# Mutations in a minibinder against a bacterial DUF503 domain-containing protein

The target is a bacterial DUF503 domain-containing protein.

Target sequence: MFFTVVEFELGIPGSKTLKDKRKVVLSVITRLKSRYNIAIAEERKDERAERARFYFVTLNSSERELDSTLSKIEDYLSNLPNAVLLSYQRESMLIEEF

Starting binder sequence: MDDDDDDDDEADLRILLYVIIKMLKVLRRMLKSGSFTNPSERRRARRRQQFFERMYDALLDFLEDR

Here is the predicted structure of the unmutated complex.
Amino acid sequence: MFFTVVEFELGIPGSKTLKDKRKVVLSVITRLKSRYNIAIAEERKDERAERARFYFVTLNSSERELDSTLSKIEDYLSNLPNAVLLSYQRESMLIEEF
Amino acid sequence: MDDDDDDDDEADLRILLYVIIKMLKVLRRMLKSGSFTNPSERRRARRRQQFFERMYDALLDFLEDR
């Protein structure tokens, strides 16, 4: 079973309140969870309204399909109309004991 | 029924931490055993370990302190 953990960060131009940020954060989380089998969390220690950092994990028995999913997610994030993808870092491991 | 965004976030957070702990156990075992073909593979494994450790610390702080 291949597991990938991703850390990504969004810049949110024009976001001035934590309410503005939350709206973007929830939209992204909802979209990703509706399309993909992932577990995702947003780091709440960062109180800046214009930045959001996320961590997610996904798995697949096929490395090819995992790679395709991760690329589709990166493309979606790169094309957000109200945010800028600042970083997208991934690390994958084959773990057969699951 | 009474579930909110906070409950879903916490459940996903716990899954993330569980997976990261599992990945760290594998990497620590590999690094302890010293069974690498060359020094560059050991450095790669150590960088992966650091990546997961940083995430673990960030996510754990979220559960323990807001």

All structures and binding effects described here are computed predictions, and none has been measured.

## Helix 1 and the target's Lys33 to Arg44 segment

Step 1 makes D12W in the binder's first helix. Asp12 forms a salt bridge with target Lys33, rests against Ala39 and hydrogen-bonds to the Ile40 backbone. The mutation is predicted to destabilize the complex severely, and the starting design remains the incumbent. The variant has no reliable placement, probably because a bulky, neutral indole cannot replace the carboxylate's polar interactions.

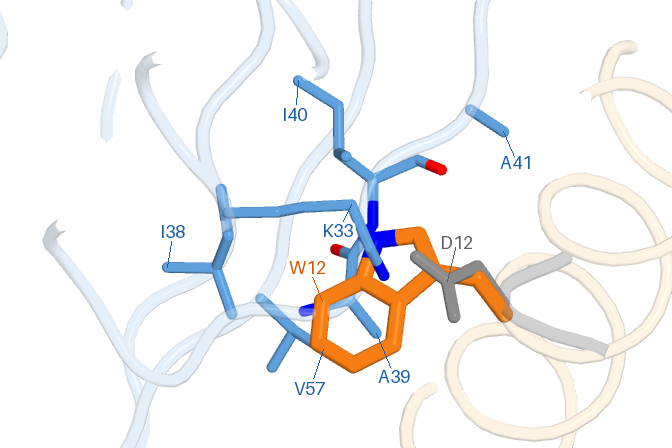
D12W overlaid on the earlier pose near target Lys33, Ala39 and Ile40, with the old side chain gray, the new one orange and target residues blue. Here and below, any dashes link polar atoms that lie close in one sampled model; the text goes by what most predictions agree on, which may be fewer bonds.

Step 2 tests D9N, one turn earlier, where the aspartate has no persistent target contact. The score is essentially unchanged, and Asp9 stays. The asparagine only grazes target Arg44, so little seems to be gained or lost in this setting.

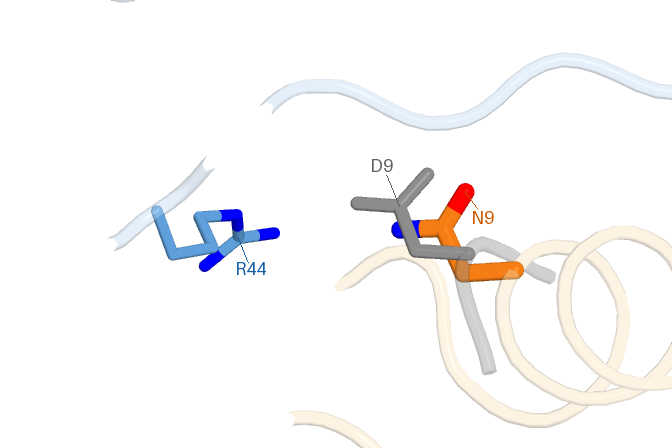
D9N beside target Arg44.

## The central sheet and helix 2

Step 3 combines L16I, M23L, R48I and D61E. In helix 1, Leu16 lies across target residues Ala39 to Ala41 and Tyr55 to Val57, while Met23 meets Phe3, Val5, Met93 and Ile95. In helix 2, Arg48 pairs with target Glu91 and hydrogen-bonds to the Ser92 backbone, and Asp61 pairs with Lys45. The variant is far inferior by the score and is discarded. No dependable binding mode emerges, so the loss cannot be traced to any one mutation.

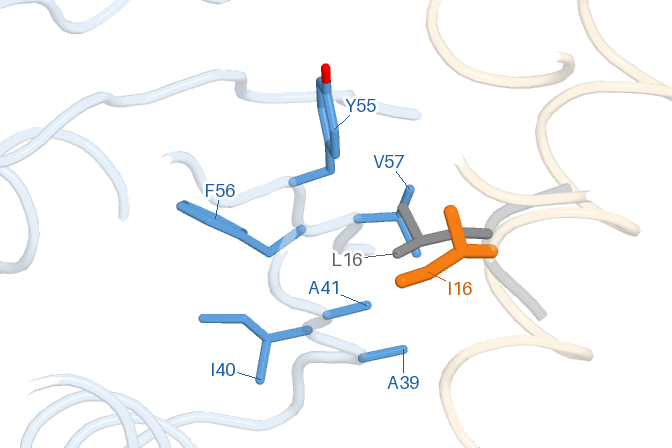
L16I with target Ala39 to Ala41 and Tyr55 to Val57.

Step 4 joins L16I to R48V, M55V and F62L. Leu16 and Arg48 start with the contacts just described, Met55 lies on target Val5 and Tyr55, and Phe62 on Arg44. This set is predicted to stabilize the complex and becomes the incumbent. Ile16 retains target Ala39, Ile40 and Val57; Val48 touches Glu91 without a salt bridge; Val55 keeps the methionine's partners; and Leu62 moves to Glu43. Binder Ile20 now reaches target Val5, and binder Asp65 pairs with Lys45. Compact side chains may let the helices settle against the sheet, though no mutation is isolated.

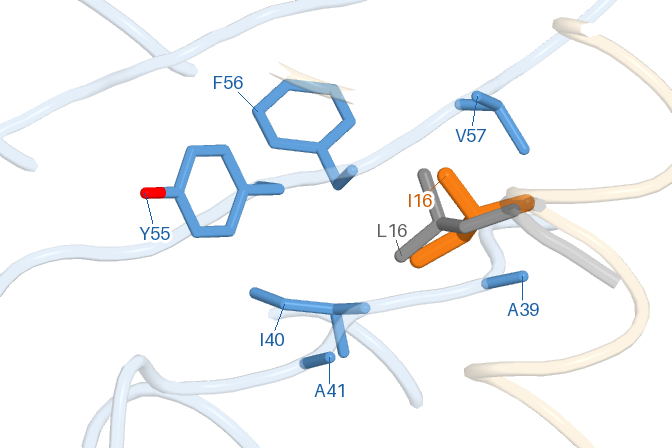
L16I among target Ala39, Ile40, Tyr55 and Val57.

Step 5 introduces L62Y near the end of helix 2, where the leucine leans on target Glu43. A large destabilization is predicted, and Leu62 is kept. The tyrosine turns to target Arg44, and binder Asp65 loses its packing against Lys45. A ring may sit poorly beside this loop, although the starting phenylalanine also reached Arg44, and the contacts do not fully explain so large a loss.

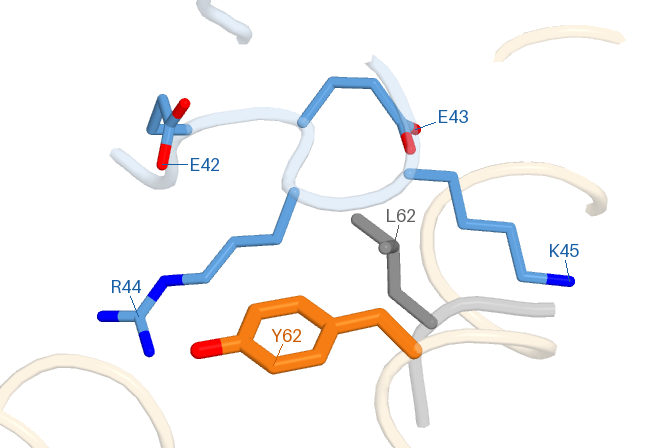
L62Y beside target Glu42 to Lys45.

In step 6, F52K replaces a ring that covers target Val5, Glu91 and Met93. By the score the variant is greatly inferior, so it is dropped. Lys52 merely brushes Glu91. Although binder Met23 gains target Thr4, binder Ile20 and Val55 leave Val5, and Ala58 leaves Tyr55. The phenylalanine probably anchors the surrounding nonpolar packing, which a flexible, charged chain cannot do, even with a glutamate nearby.

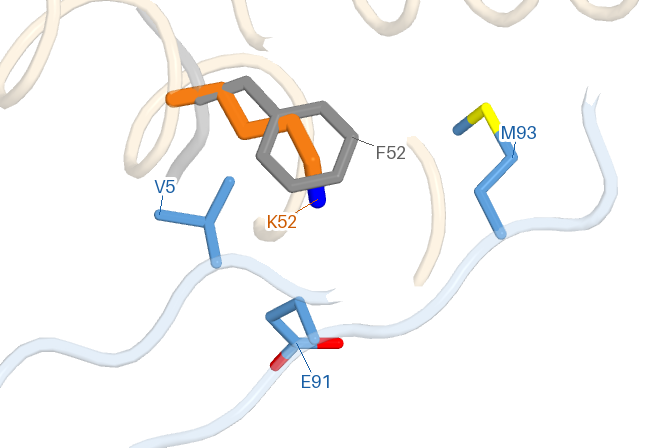
F52K facing target Val5, Glu91 and Met93.

## The acidic N terminus and the contacts around target Ala41

Step 7 makes D5T, at an aspartate in faint contact with target Arg22 and Leu26. The predicted effect is negligible, and the incumbent stands. Thr5 finds no lasting partner, and binder Lys22 loses target Phe98, suggesting that these peripheral contacts contribute little here.

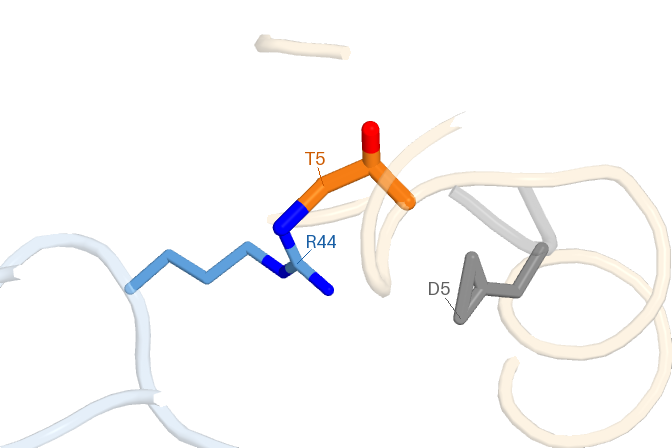
D5T near target Arg44, with the old binder overlaid on the new pose.

Step 8 brings together M1D, D3Y, A58T and L59F. Met1 and Asp3 have no regular target partners, whereas Ala58 and Leu59 both rest on target Tyr55. The combination is inferior by the score and is not retained. Positions 1 and 3 stay uninvolved. Phe59 spans target Ala41 and Tyr55, but Thr58 only skims Glu43. Binder Val55 loses target Val5, Leu62 loses Glu43, and Lys22 trades Phe98 for Phe3. The added bulk around Tyr55 may displace helix 2.

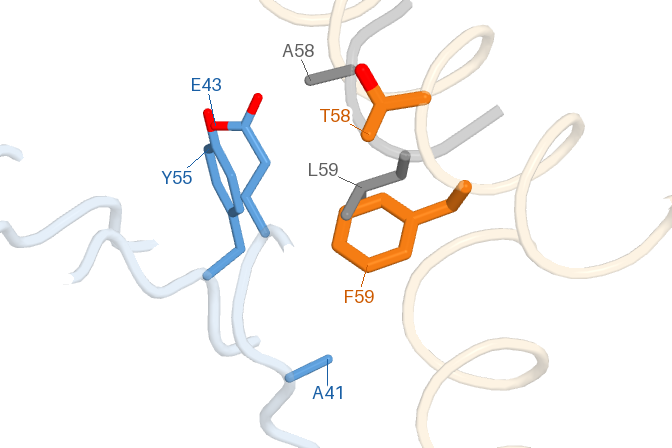
L59F and A58T near target Ala41, Glu43 and Tyr55.

Step 9 comprises M1D, D12S, L13M and V55P. Met1 is free of the target, Asp12 engages target Lys33, Ala39 and the Ile40 backbone, Leu13 touches Ala41, and Val55 meets Val5 and Tyr55. These mutations are predicted to destabilize the complex greatly and are set aside. The binder's position becomes uncertain. Serine cannot form the salt bridge, and proline tends to break a helix; either could be responsible.

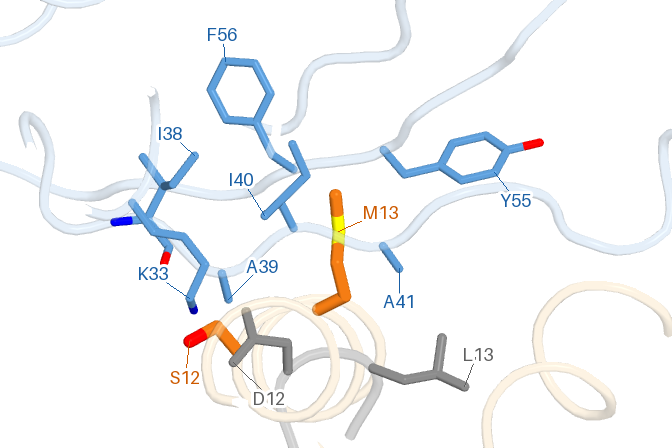
D12S and L13M overlaid on the earlier pose, near target Lys33, Ala39, Ile40 and Ala41.

Step 10 returns to D9N, now in an incumbent whose Asp9 forms a salt bridge with target Arg44. The variant is superior by the score, and Asn9 is carried forward. It nestles against target Ala41 and Arg44 and hydrogen-bonds to the Glu42 backbone. Binder Asp12 also gains packing on target Ile40, Ile16 reaches Tyr55, and Arg54 hydrogen-bonds to Gln89. Unlike a carboxylate, an amide can donate a hydrogen bond, which may suit this strand. The contrast with step 2 suggests that the benefit depends on the fit established in step 4.

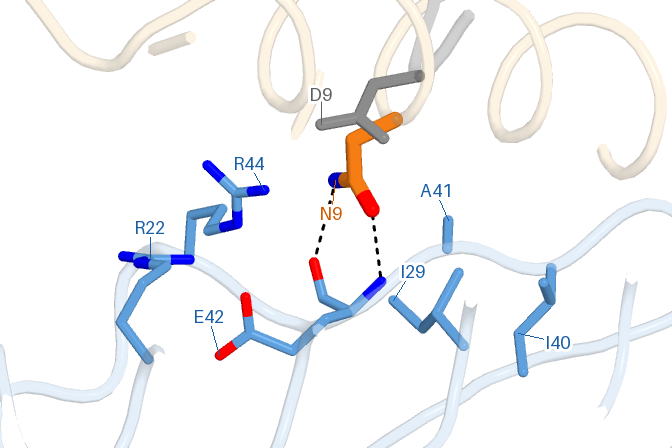
D9N with target Ala41, Glu42 and Arg44.

Step 11 combines D5S, I16V and L62I. Asp5 contacts target Leu26; Ile16 meets Ala39, Ile40, Tyr55 and Val57; and Leu62 lies along Glu43 and Lys45. The predicted result is a much less stable complex, so the incumbent is unchanged. Ser5 just reaches target Arg44, Val16 keeps only Ala39 and Val57, and Ile62 only Glu43, while binder Asp61 gains a salt bridge to Lys45. Valine may underfill the central site, although the other mutations could contribute.

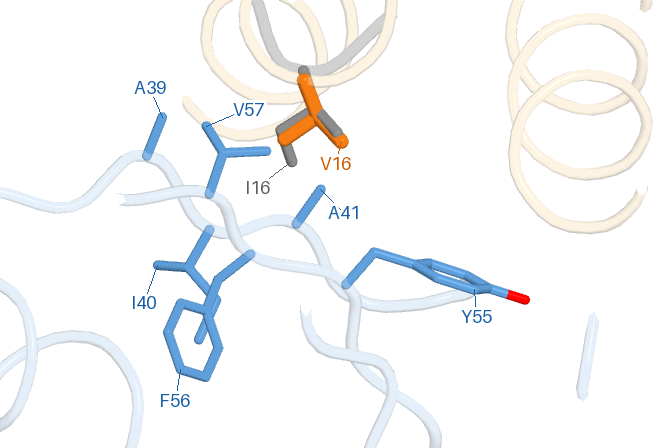
I16V among target Ala39, Ile40, Tyr55 and Val57.

## The target's terminal strands and the Lys45 loop

Step 12 tests D5K, F51L and R54Q. Asp5 touches target Leu26, Phe51 stretches over Val5, Glu7 and Gln89 to Glu91, and Arg54 pairs with Glu7 and hydrogen-bonds to Gln89. The variant proves far inferior by the score and is abandoned. It yields no trustworthy arrangement. A broad ring and a salt bridge are removed together, and a positive charge arrives near target arginines; any of these might matter.

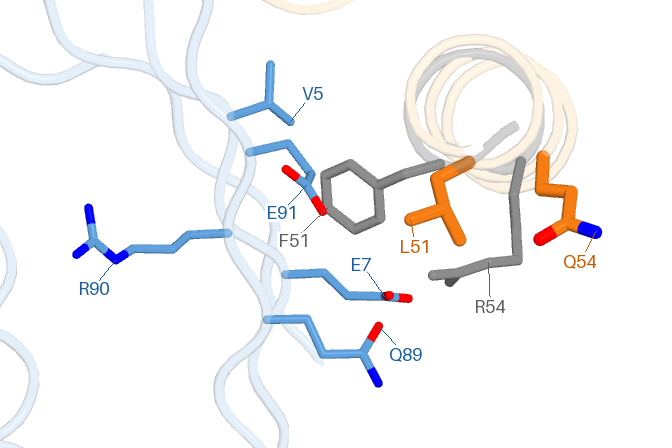
F51L and R54Q overlaid on the earlier pose, near target Val5, Glu7 and Gln89 to Glu91.

Step 13 makes L13A, K22F and V48I. Leu13 rests on target Ala41, Lys22 has no consistent partner, and Val48 touches Glu91. Together they are predicted to stabilize the complex, and the variant becomes the incumbent. Phe22 settles against target Phe3, Ile95 and Phe98, while Ala13 hardly reaches Ala41 and Ile48 keeps Glu91. Target Ile95 gains binder Val26 and loses Met23, and binder Leu62 withdraws from Glu43 and Lys45. Covering the nonpolar patch with a ring is a plausible source of the gain, but K22F is not tested alone.

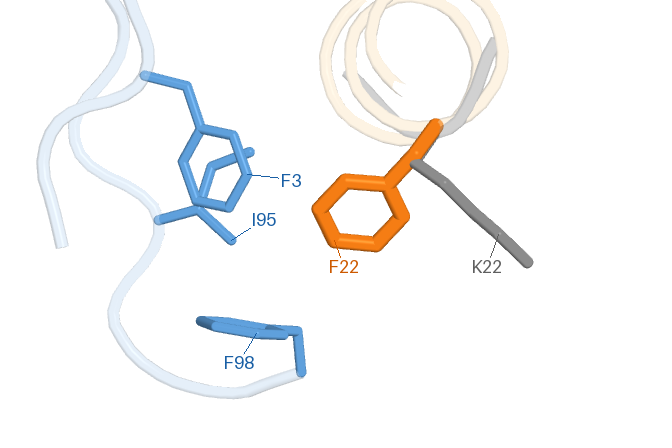
K22F with target Phe3, Ile95 and Phe98.

Step 14 introduces D2Q, A13I, F51W and A58D. Asp2 lacks a stable contact, Ala13 grazes target Ala41, Phe51 covers Val5, Glu7, Gln89 and Glu91, and Ala58 sits on Tyr55. Strong destabilization is predicted, and none is adopted. Gln2 and Ile13 change little. Trp51 adds target Arg90 and a hydrogen bond to Glu7, and Asp58 hydrogen-bonds to Tyr55 but lies close to the like-charged Glu43. Binder Leu62 picks up target Arg44, while Asn9 loses Arg44 and the Glu42 backbone, and Asp12 loses its packing on Ile40. Charge repulsion and the loosened helix 1 contacts may outweigh the new hydrogen bonds.

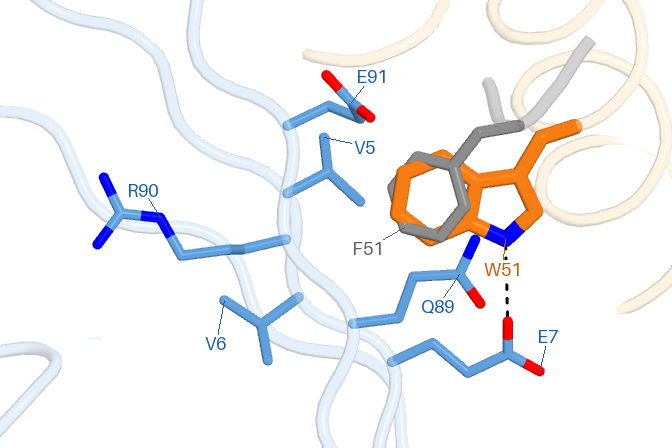
F51W over target Val5, Glu7 and Gln89 to Glu91.

Step 15 is D61E alone. Asp61 lies against target Lys45 and hydrogen-bonds to it through the binder backbone. The score barely moves, and Asp61 remains. The longer glutamate makes only glancing contact with Lys45, implying that this edge interaction is dispensable.

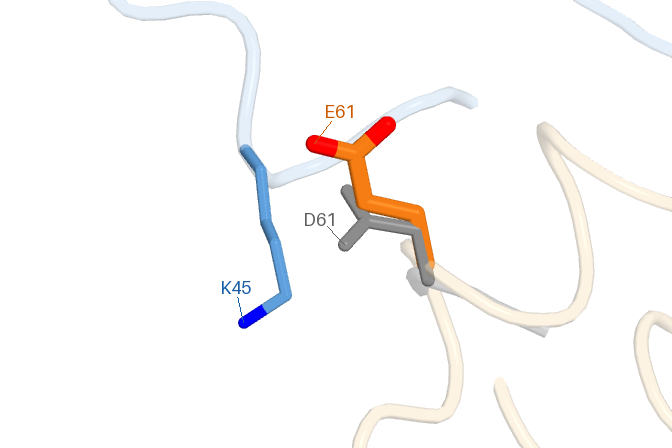
D61E beside target Lys45.

Step 16 couples D61E with M23L and A58Q. Asp61 again starts on target Lys45, Met23 on Phe3, Val5 and Met93, and Ala58 on Tyr55. Predicted stability is about the same, leaving the incumbent in place. Leu23 exchanges target Val5 for Ile95, binder Phe22 loses Phe3, and Glu61 scarcely meets Lys45. Gln58 keeps target Tyr55 and hydrogen-bonds to it and to Glu7. Gains and losses may cancel. Since M23L and D61E are tolerated here, the result of step 3 probably reflects that particular combination and background.

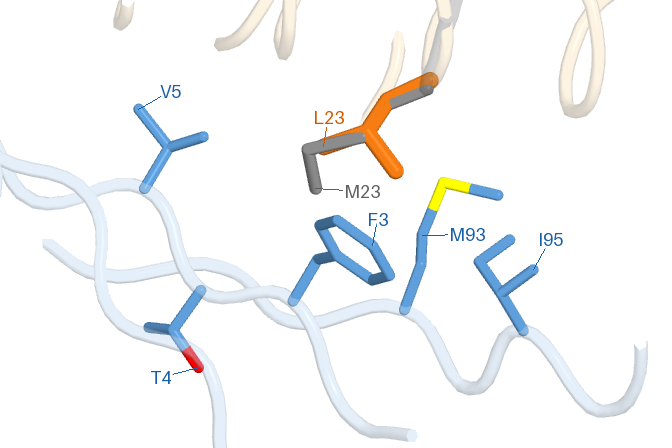
M23L among target Phe3, Val5, Met93 and Ile95.

Step 17 applies I20E, V26Y, F51N and A58M. Ile20 touches target Val5; Val26 meets Met93 and Ile95; Phe51 covers Val5, Glu7, Gln89 and Glu91; and Ala58 rests on Tyr55. The score marks this variant as much inferior, and it is rejected. Glu20, Tyr26 and Met58 keep their predecessors' partners, but Asn51 only brushes Glu7 and Glu91. Binder Arg54 loses target Gln89 and Val55 loses Val5, although Arg29 gains a salt bridge to Glu97. Removing the ring and placing a charge against nonpolar Val5 are both likely costs.

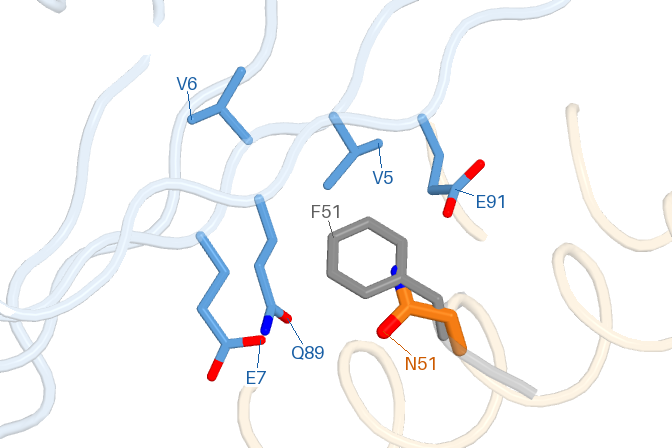
F51N near target Val5, Glu7, Gln89 and Glu91.

## The whole interface

The best design is that of step 13, carrying D9N, L13A, L16I, K22F, R48I, M55V and F62L relative to the start. It is far superior to the starting design by the score, and its interface is predicted with confidence.

Final binder sequence: MDDDDDDDNEADARIILYVIIFMLKVLRRMLKSGSFTNPSERRRARRIQQFFERVYDALLDLLEDR

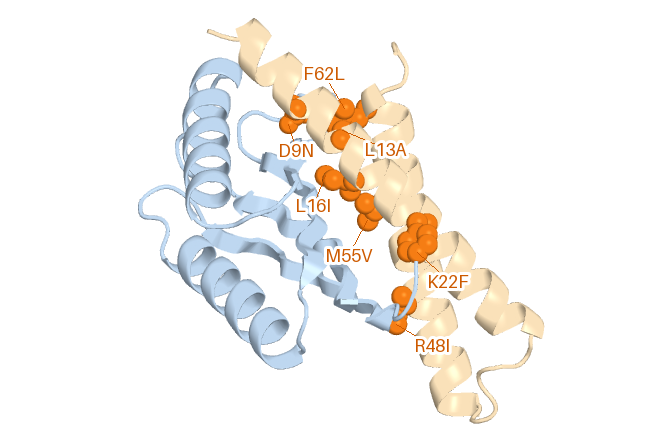
The final complex, with the target pale blue, the binder pale orange and side chains that differ from the start as orange spheres.

The predictions favor two helices laying nonpolar side chains across the target's sheet. On the binder, this means isoleucine at 16 against target Ala39, Ile40, Tyr55 and Val57, and phenylalanines at 51 and 52 over Val5 and Glu91. Binder Ile20, Val55 and Leu59 fill in around target Val5 and Tyr55. Methionine or leucine serves at binder position 23, and a ring at 22 appears to suit target Phe3, Ile95 and Phe98.

At the rim, the models favor specific polar partners: binder Asp12 for target Lys33 and the Ile40 backbone, Asn9 for the Glu42 backbone once the core fits, and Arg54 for Glu7 and Gln89. Binder positions 5 and 61 tolerate the small single changes tried.

The clearest predicted liabilities are tryptophan at binder position 12, lysine at 52 and tyrosine at 62. Evidence from combined mutations, which is less certain, also argues against replacing Phe51, shrinking Ile16, putting proline in helix 2, or placing acidic side chains against target Val5 or Glu43.